Mutating a nanobody against tRNA pseudouridine synthase C

The target is Comamonas tRNA pseudouridine synthase C, or possibly one domain of it: MTDLPDRPCYTHPLEILWQDEDMVVVYKPAGWLVHRTPIARHETRFVLQTLRDQIGQHVWPVHRLDQGTCGVLVFALSKPACQKLAACFVDHTARKHYLALARGWLPDEVEVDYALKPDDAPEDAPAQSAQTTLRCLAHLEWPESYDKRHASTRISLVEALPKTGRRHQIRRHLKHESHPIIGDATHGKGPLNRWWAERIGLHRLWLHAHALEIPHPRTGEVMRFCADWRQLAHVPEVQQWQQLLAVPGWQATARGLPASCGLPLPQAV

The starting nanobody, numbered sequentially rather than by an antibody scheme, is: QLQLVESGGGLVQAGGSMRLSCAASRNIILYELGWHRQAPGKQRELVAKINIIRASYADSVKGRFTISRDNTKNTVYLQMNSLKVEDTAVYYCAARKPGSDKEYWGQGTQVTVSS

The predicted pose of the binder on its target:
């Protein structure tokens, strides 16, 4: 038996976190694309198409998550709402909060100001401004050595707060800091990812969009949407995160964990 | 090195429930853990296994059996519901460290399901 999912190909409803006249907020599963693209012609799982069919009306994408990223994703329910919501991602009034598992132990806080080129840009194209704040929430010292230089293998639970929204920004910024995300097939370390997949029992990108703060498109009131792990305890991706964070040996930093999202606290060493 | 001791077996009527426990002599976090069974005259077969996140099951027990682990008590469990006469077997706890061919086995516990 393997850790590969044998789940049916399905029309199972998306988890809706919030819906009103102007917007709908869902929990995006890992491995789903937000919408169809030419390079993804073999994919069959699209959040936009599924949501449109599920709620019986047109939806407009206003931002994206990577295929492997799970978590909070917002759609608009009208063109005026789409314009206002999309502007919040361009002008940085949307505040995004992610969790990641990163190789090694990060410092308490790192501000990364490092410009990024679009992945498909010519080699001589200018890099675009990109900024991410990284905060270490917990350290794990795994009592088994991956390499010969250390007696243990270290990872961090990181909160990432991107100010800009470039493609793969968090993933590339963590790599830039020498702390690539565990399970990142593009920007990570393949042998280390396989080593962890054998122990964790699942090969995936360990990146979660756990909260989003954004002005409501009609009222302007700042809304907070989060992947409440108590509410979402039946969701496979949430269960996976909960199980990993329950492993003995995690040591929380002084920052603590966001209590409002129901995130379990790591156990002390 | 690693020692595994099963408990919880016995006699149960068809349709009933039973929970098996397997206590390990040391920290189990590094191991893939599993339950196997061997009915009289049959080969030993995998029933369920679990690592940190993923549990998997033989087709014959899916939906009826649940494997779980308690890393703080160094114990793995098999919850067996809706038991059938064909579930009668000796049940063995097993552990294997990923990347190793070394397997550790308990002595087994008898489960007998009467009609």
């Amino acid at each position: 038996m393997t850790d590969l999912p044998d789940r049916p190909c399905y029309t199972h409803p998306l988890e809706i976190l919030w819906q009103d006249e102007d917007m709908v907020v869902v929990y995006k599963p890992a491995g789903w694309l937000v919408h169809r693209t030419p390079i993804a012609r073999h994919e069959t799982r699209f959040v936009l198409q599924t949501l449109r069919d599920q709620i019986g009306q047109h939806v407009w994408p206003v931002h994206r998550l990577d295929q492997g990223t799970c978590g909070v994703l917002v759609f608009a329910l009208s063109k005026p709402a789409c314009q206002k919501l999309a502007a919040c991602f361009v002008d940085h009034t949307a505040r995004k909060h992610y969790l990641a598992l990163a190789r090694g132990w990060l410092p308490d806080e790192v501000e990364v100001d490092y410009a990024l080129k679009p992945d498909d840009a010519p080699e001589d194209a200018p890099a675009q401004s990109a900024q991410t704040t990284l905060r270490c929430l917990a350290h794990l010292e795994w009592p088994e050595s991956y390499d010969k230089r250390h007696a243990s293998t270290r990872i961090s639970l990181v909160e990432a707060l991107p100010k800009t929204g470039r493609r793969h920004q968090i993933r590339r910024h963590l790599k830039h800091e020498s702390h690539p995300i565990i399970g990142d097939a593009t920007h990570g370390k393949g042998p280390l990812n396989r080593w962890w997949a054998e122990r964790i029992g699942l090969h995936r990108l360990w990146l979660h969009a756990h909260a989003l703060e954004i002005p409501h498109p009609r009222t302007g009131e700042v809304m907070r949407f989060c992947a409440d792990w108590r509410q979402l305890a039946h969701v496979p991706e949430v269960q996976q995160w909960q199980q990993l964070l329950a492993v003995p040996g995690w040591q929380a930093t002084a920052r603590g964990l966001p209590a409002s999202c129901g995130l379990p606290l790591p156990q002390a060493v | 090195q690693l020692q595994l001791v099963e408990s919880g077996g016995g006699l149960v009527q068809a349709g009933g429930s039973m929970r098996l426990s397997c206590a390990a002599s040391r920290n189990i976090i590094l191991y893939e853990l599993g339950w196997h069974r061997q009915a009289p005259g049959k080969q030993r077969e995998l029933v369920a296994k679990i690592n940190i996140i993923r549990a998997s099951y033989a087709d014959s027990v899916k939906g009826r059996f649940t494997i779980s682990r308690d890393n703080t008590k160094n114990t793995v469990y098999l919850q067996m519901n809706s038991l059938k006469v064909e579930d009668t077997a000796v049940y063995y706890c097993a552990a294997r460290k990923p990347g190793s061919d070394k397997e550790y086995w308990g002595q087994g516990t008898q489960v007998t399901v009467s009609s």

Structures and outcomes alike are computed, not measured, with binding judged from models of each complex.

Problem. True or false: with Leu30→Pro/Ile53→Leu/Arg54→Ser, the nanobody no longer binds as well as its parent, the best design so far.

Solution. True, it is predicted to bind less well. In the parent, CDR1 Leu30 lies against target Trp142, Pro143 and Glu144. CDR2 Ile53 forms a backbone hydrogen bond with target Ile200 and nestles against Ile200, Trp206 and Gln240, while binder Arg54 grazes target Ile200 and Gly201. The variant cannot be placed reliably on the target, and no single mutation can be blamed from this result. The starting design remains the parent.

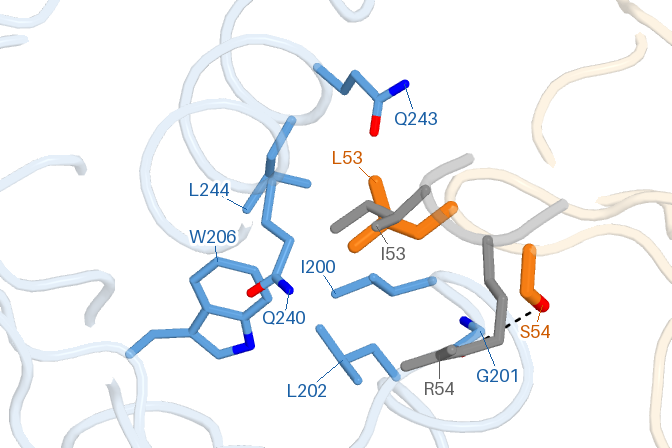
Ile53→Leu/Arg54→Ser, with old side chains in gray, new ones in orange and target residues, including Ile200, Gly201 and Trp206, in blue. In every panel, a dashed line is a polar contact in that particular model; the text follows the consensus of the predictions, so the two can differ.

Problem. Would Asp101→Gly make the binder better?

Solution. Probably, yes. Neither residue at this CDR3 position keeps a stable contact with the target, so contacts do not explain the gain. Removing a charge or freeing the loop's backbone might help indirectly. Gly101 is carried forward.

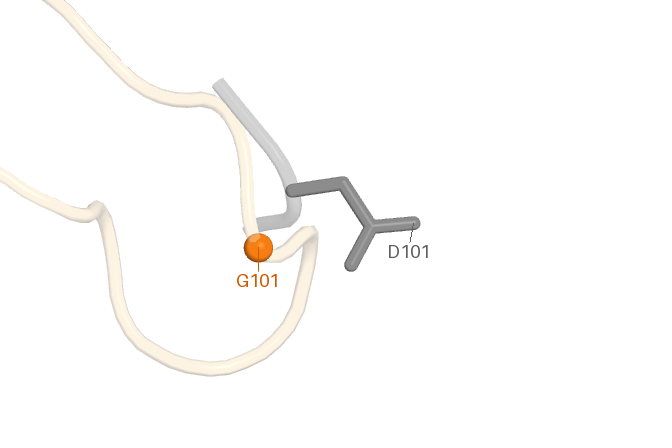
Asp101→Gly, with no target residue near enough to draw.

Problem. True or false: Ile53→Leu/Lys97→Ser/Gly99→Ser would cost the binder some of its binding.

Solution. True, and the predicted loss is large. Besides its Ile53 contacts, the parent brushes target Glu144 with Lys97 and hydrogen-bonds to target Glu198 through the backbone of Gly99. The variant has no trustworthy docked arrangement, so its contacts cannot be compared. All three mutations are dropped.

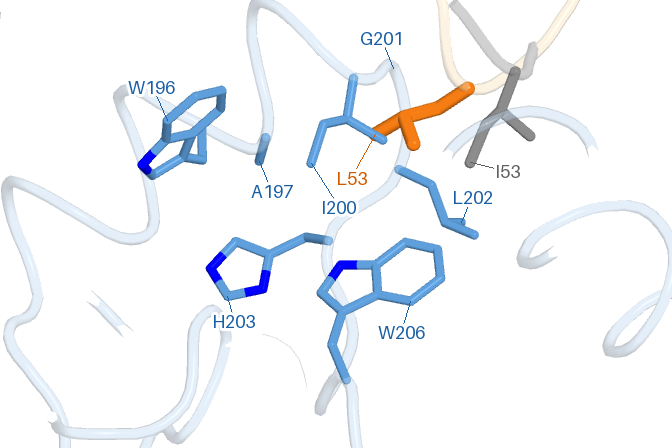
Ile53→Leu, with the variant overlaid on the parent's pose, near target Ile200, Leu202 and Trp206.

Problem. Predict the consequence of Glu32→Ile/Asn51→Arg/Ile53→Leu for target engagement.

Solution. Probably weaker engagement. Binder Asn51 only skims target residues Glu198 to Gly201, whereas Arg51 rests on this stretch, forming a salt bridge with Glu198 and a hydrogen bond to its backbone. Binder Ile32 just reaches Glu198, where Glu32 has no lasting contact. Leu53 keeps the isoleucine's partners and adds target Gln243, and binder Ser56 gains a hydrogen bond to target Asp3. These richer contacts do not explain the decline, and the parent stays.

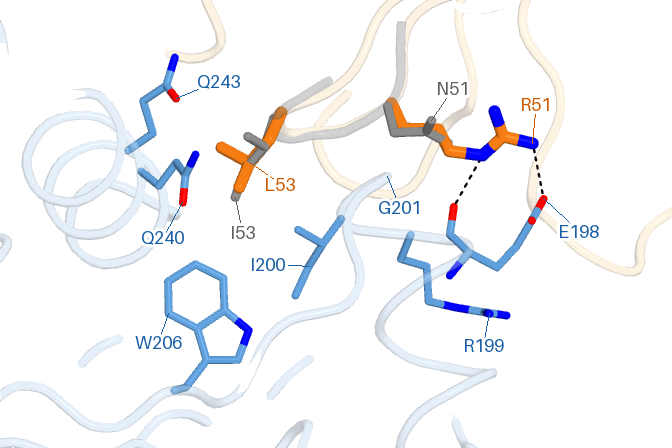
Asn51→Arg/Ile53→Leu beside target Glu198, Arg199, Ile200 and Trp206.

Problem. Would you expect Ile53→Leu alone to help this binder engage the target?

Solution. No, it is predicted to hinder engagement severely. Ile53 sits among target Ile200, Trp206 and Gln240, but with leucine the model finds no convincing placement. Both side chains are hydrophobic and equal in size, which points to shape: isoleucine branches next to the backbone and may favor the extended conformation that pairs with Ile200. This mutation may also account for the earlier losses in variants carrying it. Ile53 is kept.

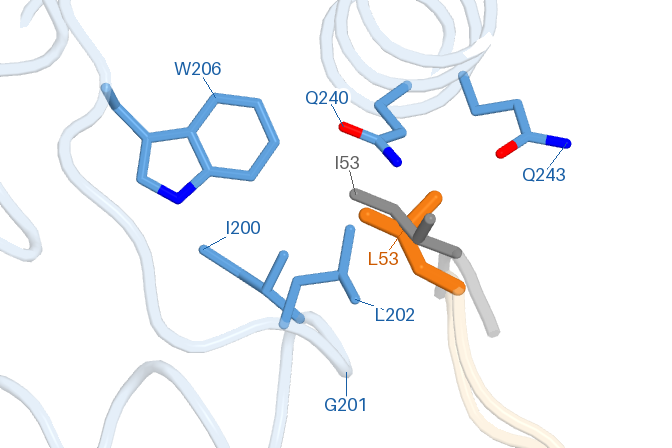
Ile53→Leu among target Ile200, Trp206, Gln240 and Gln243.

Problem. True or false: with Leu30→Pro, the binder no longer binds as well as the parent.

Solution. True, predicted binding is weaker. Leu30 leans on target Trp142 and Pro143, and the proline variant settles into no dependable position. Proline has less reach and restricts the backbone, which may suit CDR1 poorly in this particular parent. The mutation is set aside.

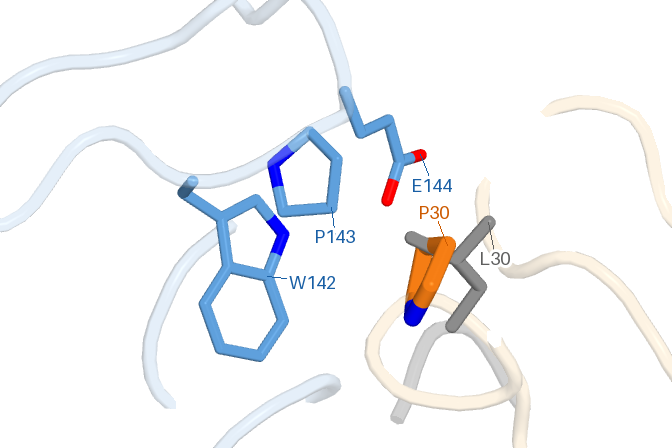
Leu30→Pro next to target Trp142, Pro143 and Glu144.

Problem. Would Glu32→Ile/Asn51→Arg/Gly99→Ser make the binder better?

Solution. Probably, yes. In place of Asn51's faint contacts, Arg51 hydrogen-bonds to the backbone of target Glu198, lies along Arg199 to Gly201 and forms a salt bridge with Asp3. Binder position 99 trades its bond to Glu198 for one to target Glu144, and Ile32 lightly meets Glu198.

Elsewhere, binder Arg96 gains a salt bridge with target Glu198, Arg54 a backbone bond with target Ile200, and Ile53 contact with target Leu202. Binder Ile52 and Pro98 lose their packing against Val247 and Glu198, respectively. Positive charges and hydrogen-bond donors plausibly suit the target's acidic residues, but the credit belongs to the three mutations together. All enter the parent.

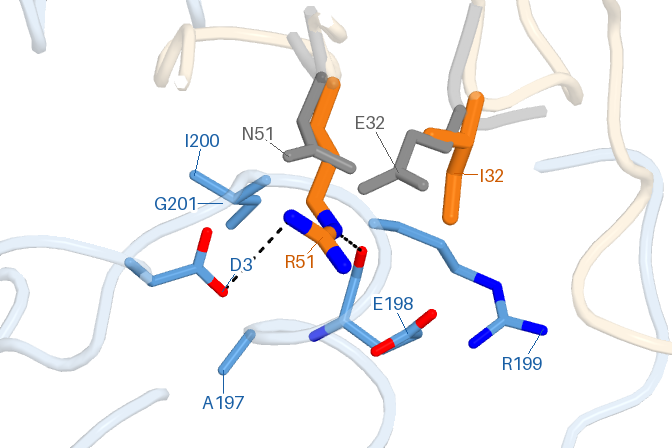
Glu32→Ile/Asn51→Arg near target Asp3, Glu198, Arg199 and Gly201.

Problem. True or false: Arg54→Trp would cost the binder some of its binding.

Solution. True, some predicted binding is lost. Arg54 hydrogen-bonds to the backbone of target Pro5 and Asp6. Tryptophan gives up those bonds, keeps the contacts with target Ile200 and Gly201 and adds Leu202, while binder Arg51 settles against target Glu198. A rigid, bulky ring may be a poor match for a site that offers polar backbone groups. The parent is unchanged.

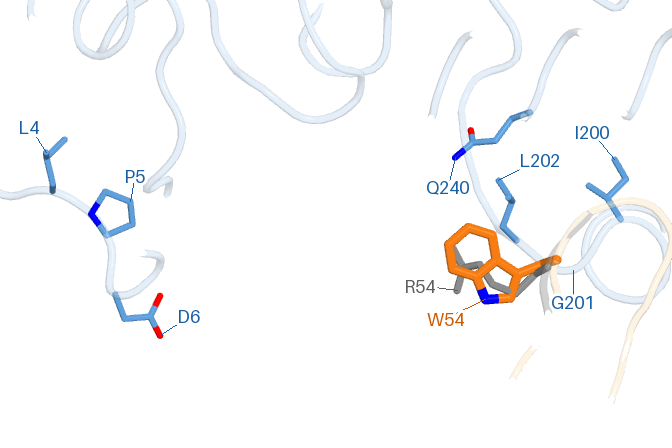
Arg54→Trp with target Pro5, Asp6, Gly201 and Leu202.

Problem. Predict the consequence of Ile29→Val/Leu30→Pro/Arg54→Asn for target engagement.

Solution. Probably stronger engagement. Val29 covers target Trp142, Val247 and Pro248 just as isoleucine does. Pro30 retains target Pro143 and Glu144 but leaves Trp142. Asn54 exchanges arginine's bonds to target Pro5, Asp6 and Ile200 for one to the Gly201 backbone. Binder Ile52 shifts its packing from target Arg199 to Val247, and binder Arg51 adds packing against Glu198.

Leu30→Pro is unfavorable alone in an earlier parent, so either its effect depends on context or its companions outweigh it. All three mutations are carried forward.

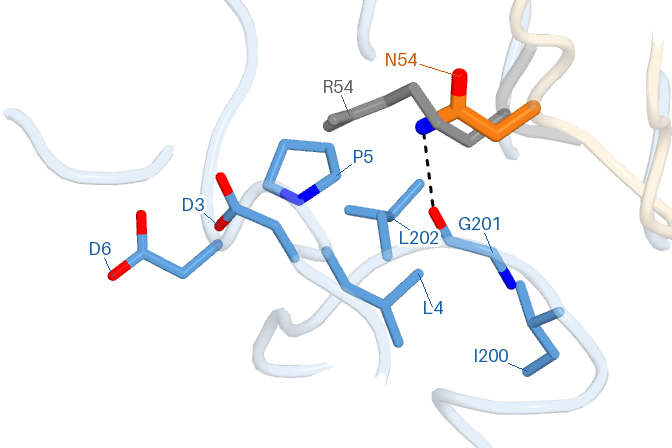
Arg54→Asn with target Pro5, Asp6, Ile200 and Gly201.

Problem. Would you expect Ser100→Thr to help this binder engage the target?

Solution. No, predicted engagement seems unaffected. Neither side chain consistently meets the target, so the added methyl group in CDR3 presumably has little to act on. Ser100 stays.

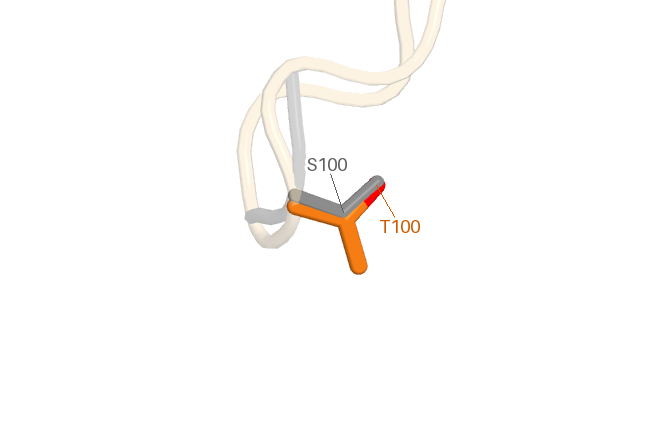
Ser100→Thr, with no target residue within drawing range.

Problem. True or false: with Asn54→Ser, the binder no longer binds as well as the parent.

Solution. False; it is now predicted to bind better. Both residues touch target Gly201 and hydrogen-bond to its backbone, so the contacts leave the gain unexplained. A compact hydroxyl side chain may fit there with less strain. Ser54 joins the parent.

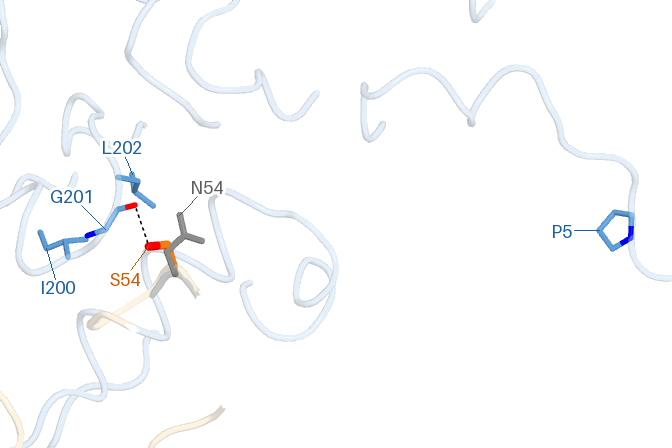
Asn54→Ser beside target Pro5, Ile200, Gly201 and Leu202.

Problem. Would Pro30→Ile/Ile32→Tyr/Ile53→Leu make the binder better?

Solution. Probably not; it looks far worse. Ile30 adds contact with target Trp142, Tyr32 meets target Glu198 more fully, and Leu53 keeps the isoleucine's partners. However, binder Arg96 loses its salt bridge with Glu198, Ser99 loses a hydrogen bond to target Glu144, and Ile52's backbone bond moves from target Arg199 to Ile200. Leu53 is a suspect given its effect alone, though tyrosine might also crowd Arg96. The parent stands.

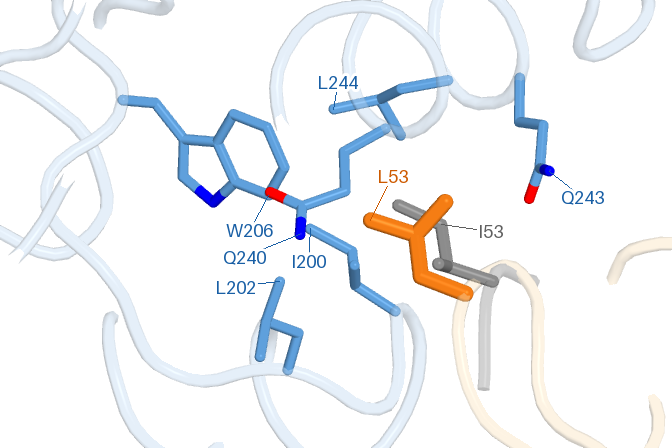
Ile53→Leu surrounded by target Ile200, Leu202, Trp206, Gln240 and Gln243.

Problem. True or false: Lys102→Arg would cost the binder some of its binding.

Solution. False; predicted binding is retained at about the same level. This CDR3 position makes no persistent target contact with either residue, and its positive charge is preserved. The parent keeps Lys102.

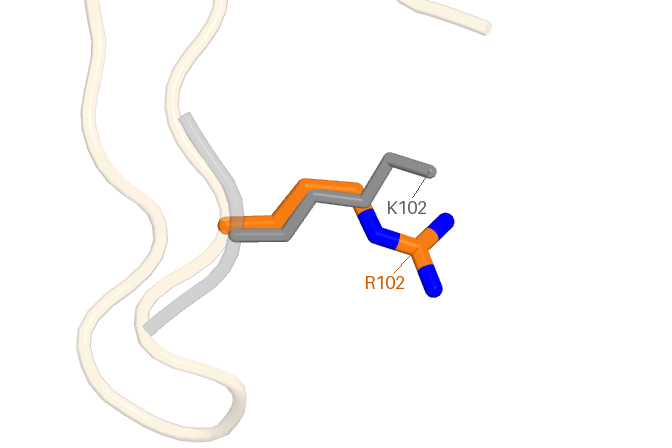
Lys102→Arg, with no target residue close enough to show.

Problem. Predict the consequence of Arg51→Gln for target engagement.

Solution. Probably weaker engagement. Glutamine still bonds to the backbone of target Glu198 and touches Gly201, but no longer lies against Arg199 and Ile200. Binder Ile53 also loses target Leu202. The hydrogen bond alone seems insufficient, and arginine's length, perhaps with its charge, may supply the rest. Arg51 stays.

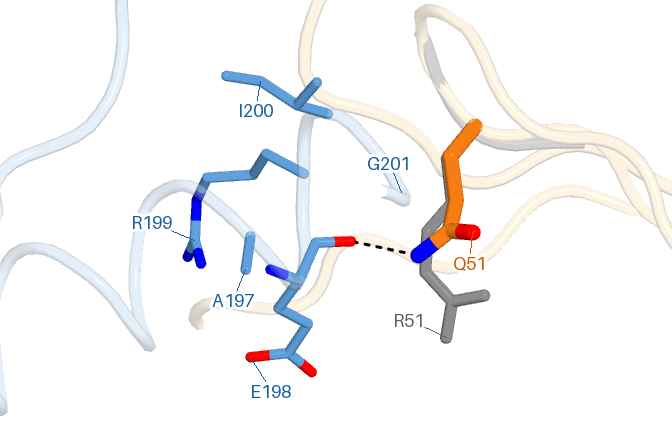
Arg51→Gln along target Glu198, Arg199, Ile200 and Gly201.

The best design overall carries Ile29→Val/Leu30→Pro/Glu32→Ile/Asn51→Arg/Arg54→Ser/Gly99→Ser/Asp101→Gly. It is predicted to bind far better than the start, with moderate confidence in its modelled interface.

Its sequence is: QLQLVESGGGLVQAGGSMRLSCAASRNIVPYILGWHRQAPGKQRELVAKIRIISASYADSVKGRFTISRDNTKNTVYLQMNSLKVEDTAVYYCAARKPSSGKEYWGQGTQVTVSS

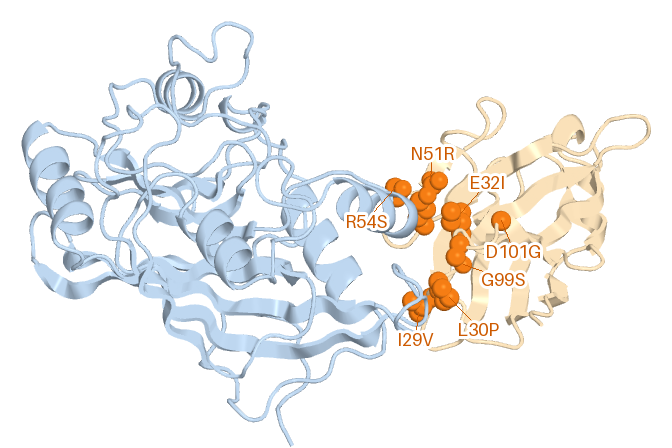
The final complex, with the target in pale blue, the binder in pale orange and side chains that differ from the start as orange spheres.

For this target, the predictions favor a CDR2 that follows the backbone from target Glu198 to Gly201. That means a long arginine at binder position 51, hydrophobic isoleucines at 52 and 53, and a small, polar serine at 54. Ile52 contacts target Trp142 and Val247, though no substitute is tested, and Ile53 reaches target Leu202 and Trp206.

Around that core, the favored binder sets nonpolar residues at 29 and 30 against target Trp142, Pro143, Val247 and Pro248. Its CDR3 meets target Glu198 with positively charged Arg96 and target Glu144 with hydrogen-bonding Ser99. The gains involving positions 29, 30, 32 and 99 come only in combinations, whereas Gly101 helps alone without a stable contact.

Above all, the predictions advise against leucine at binder position 53. They also disfavor tryptophan at 54 and glutamine at 51, and support proline at 30 only alongside the other retained mutations.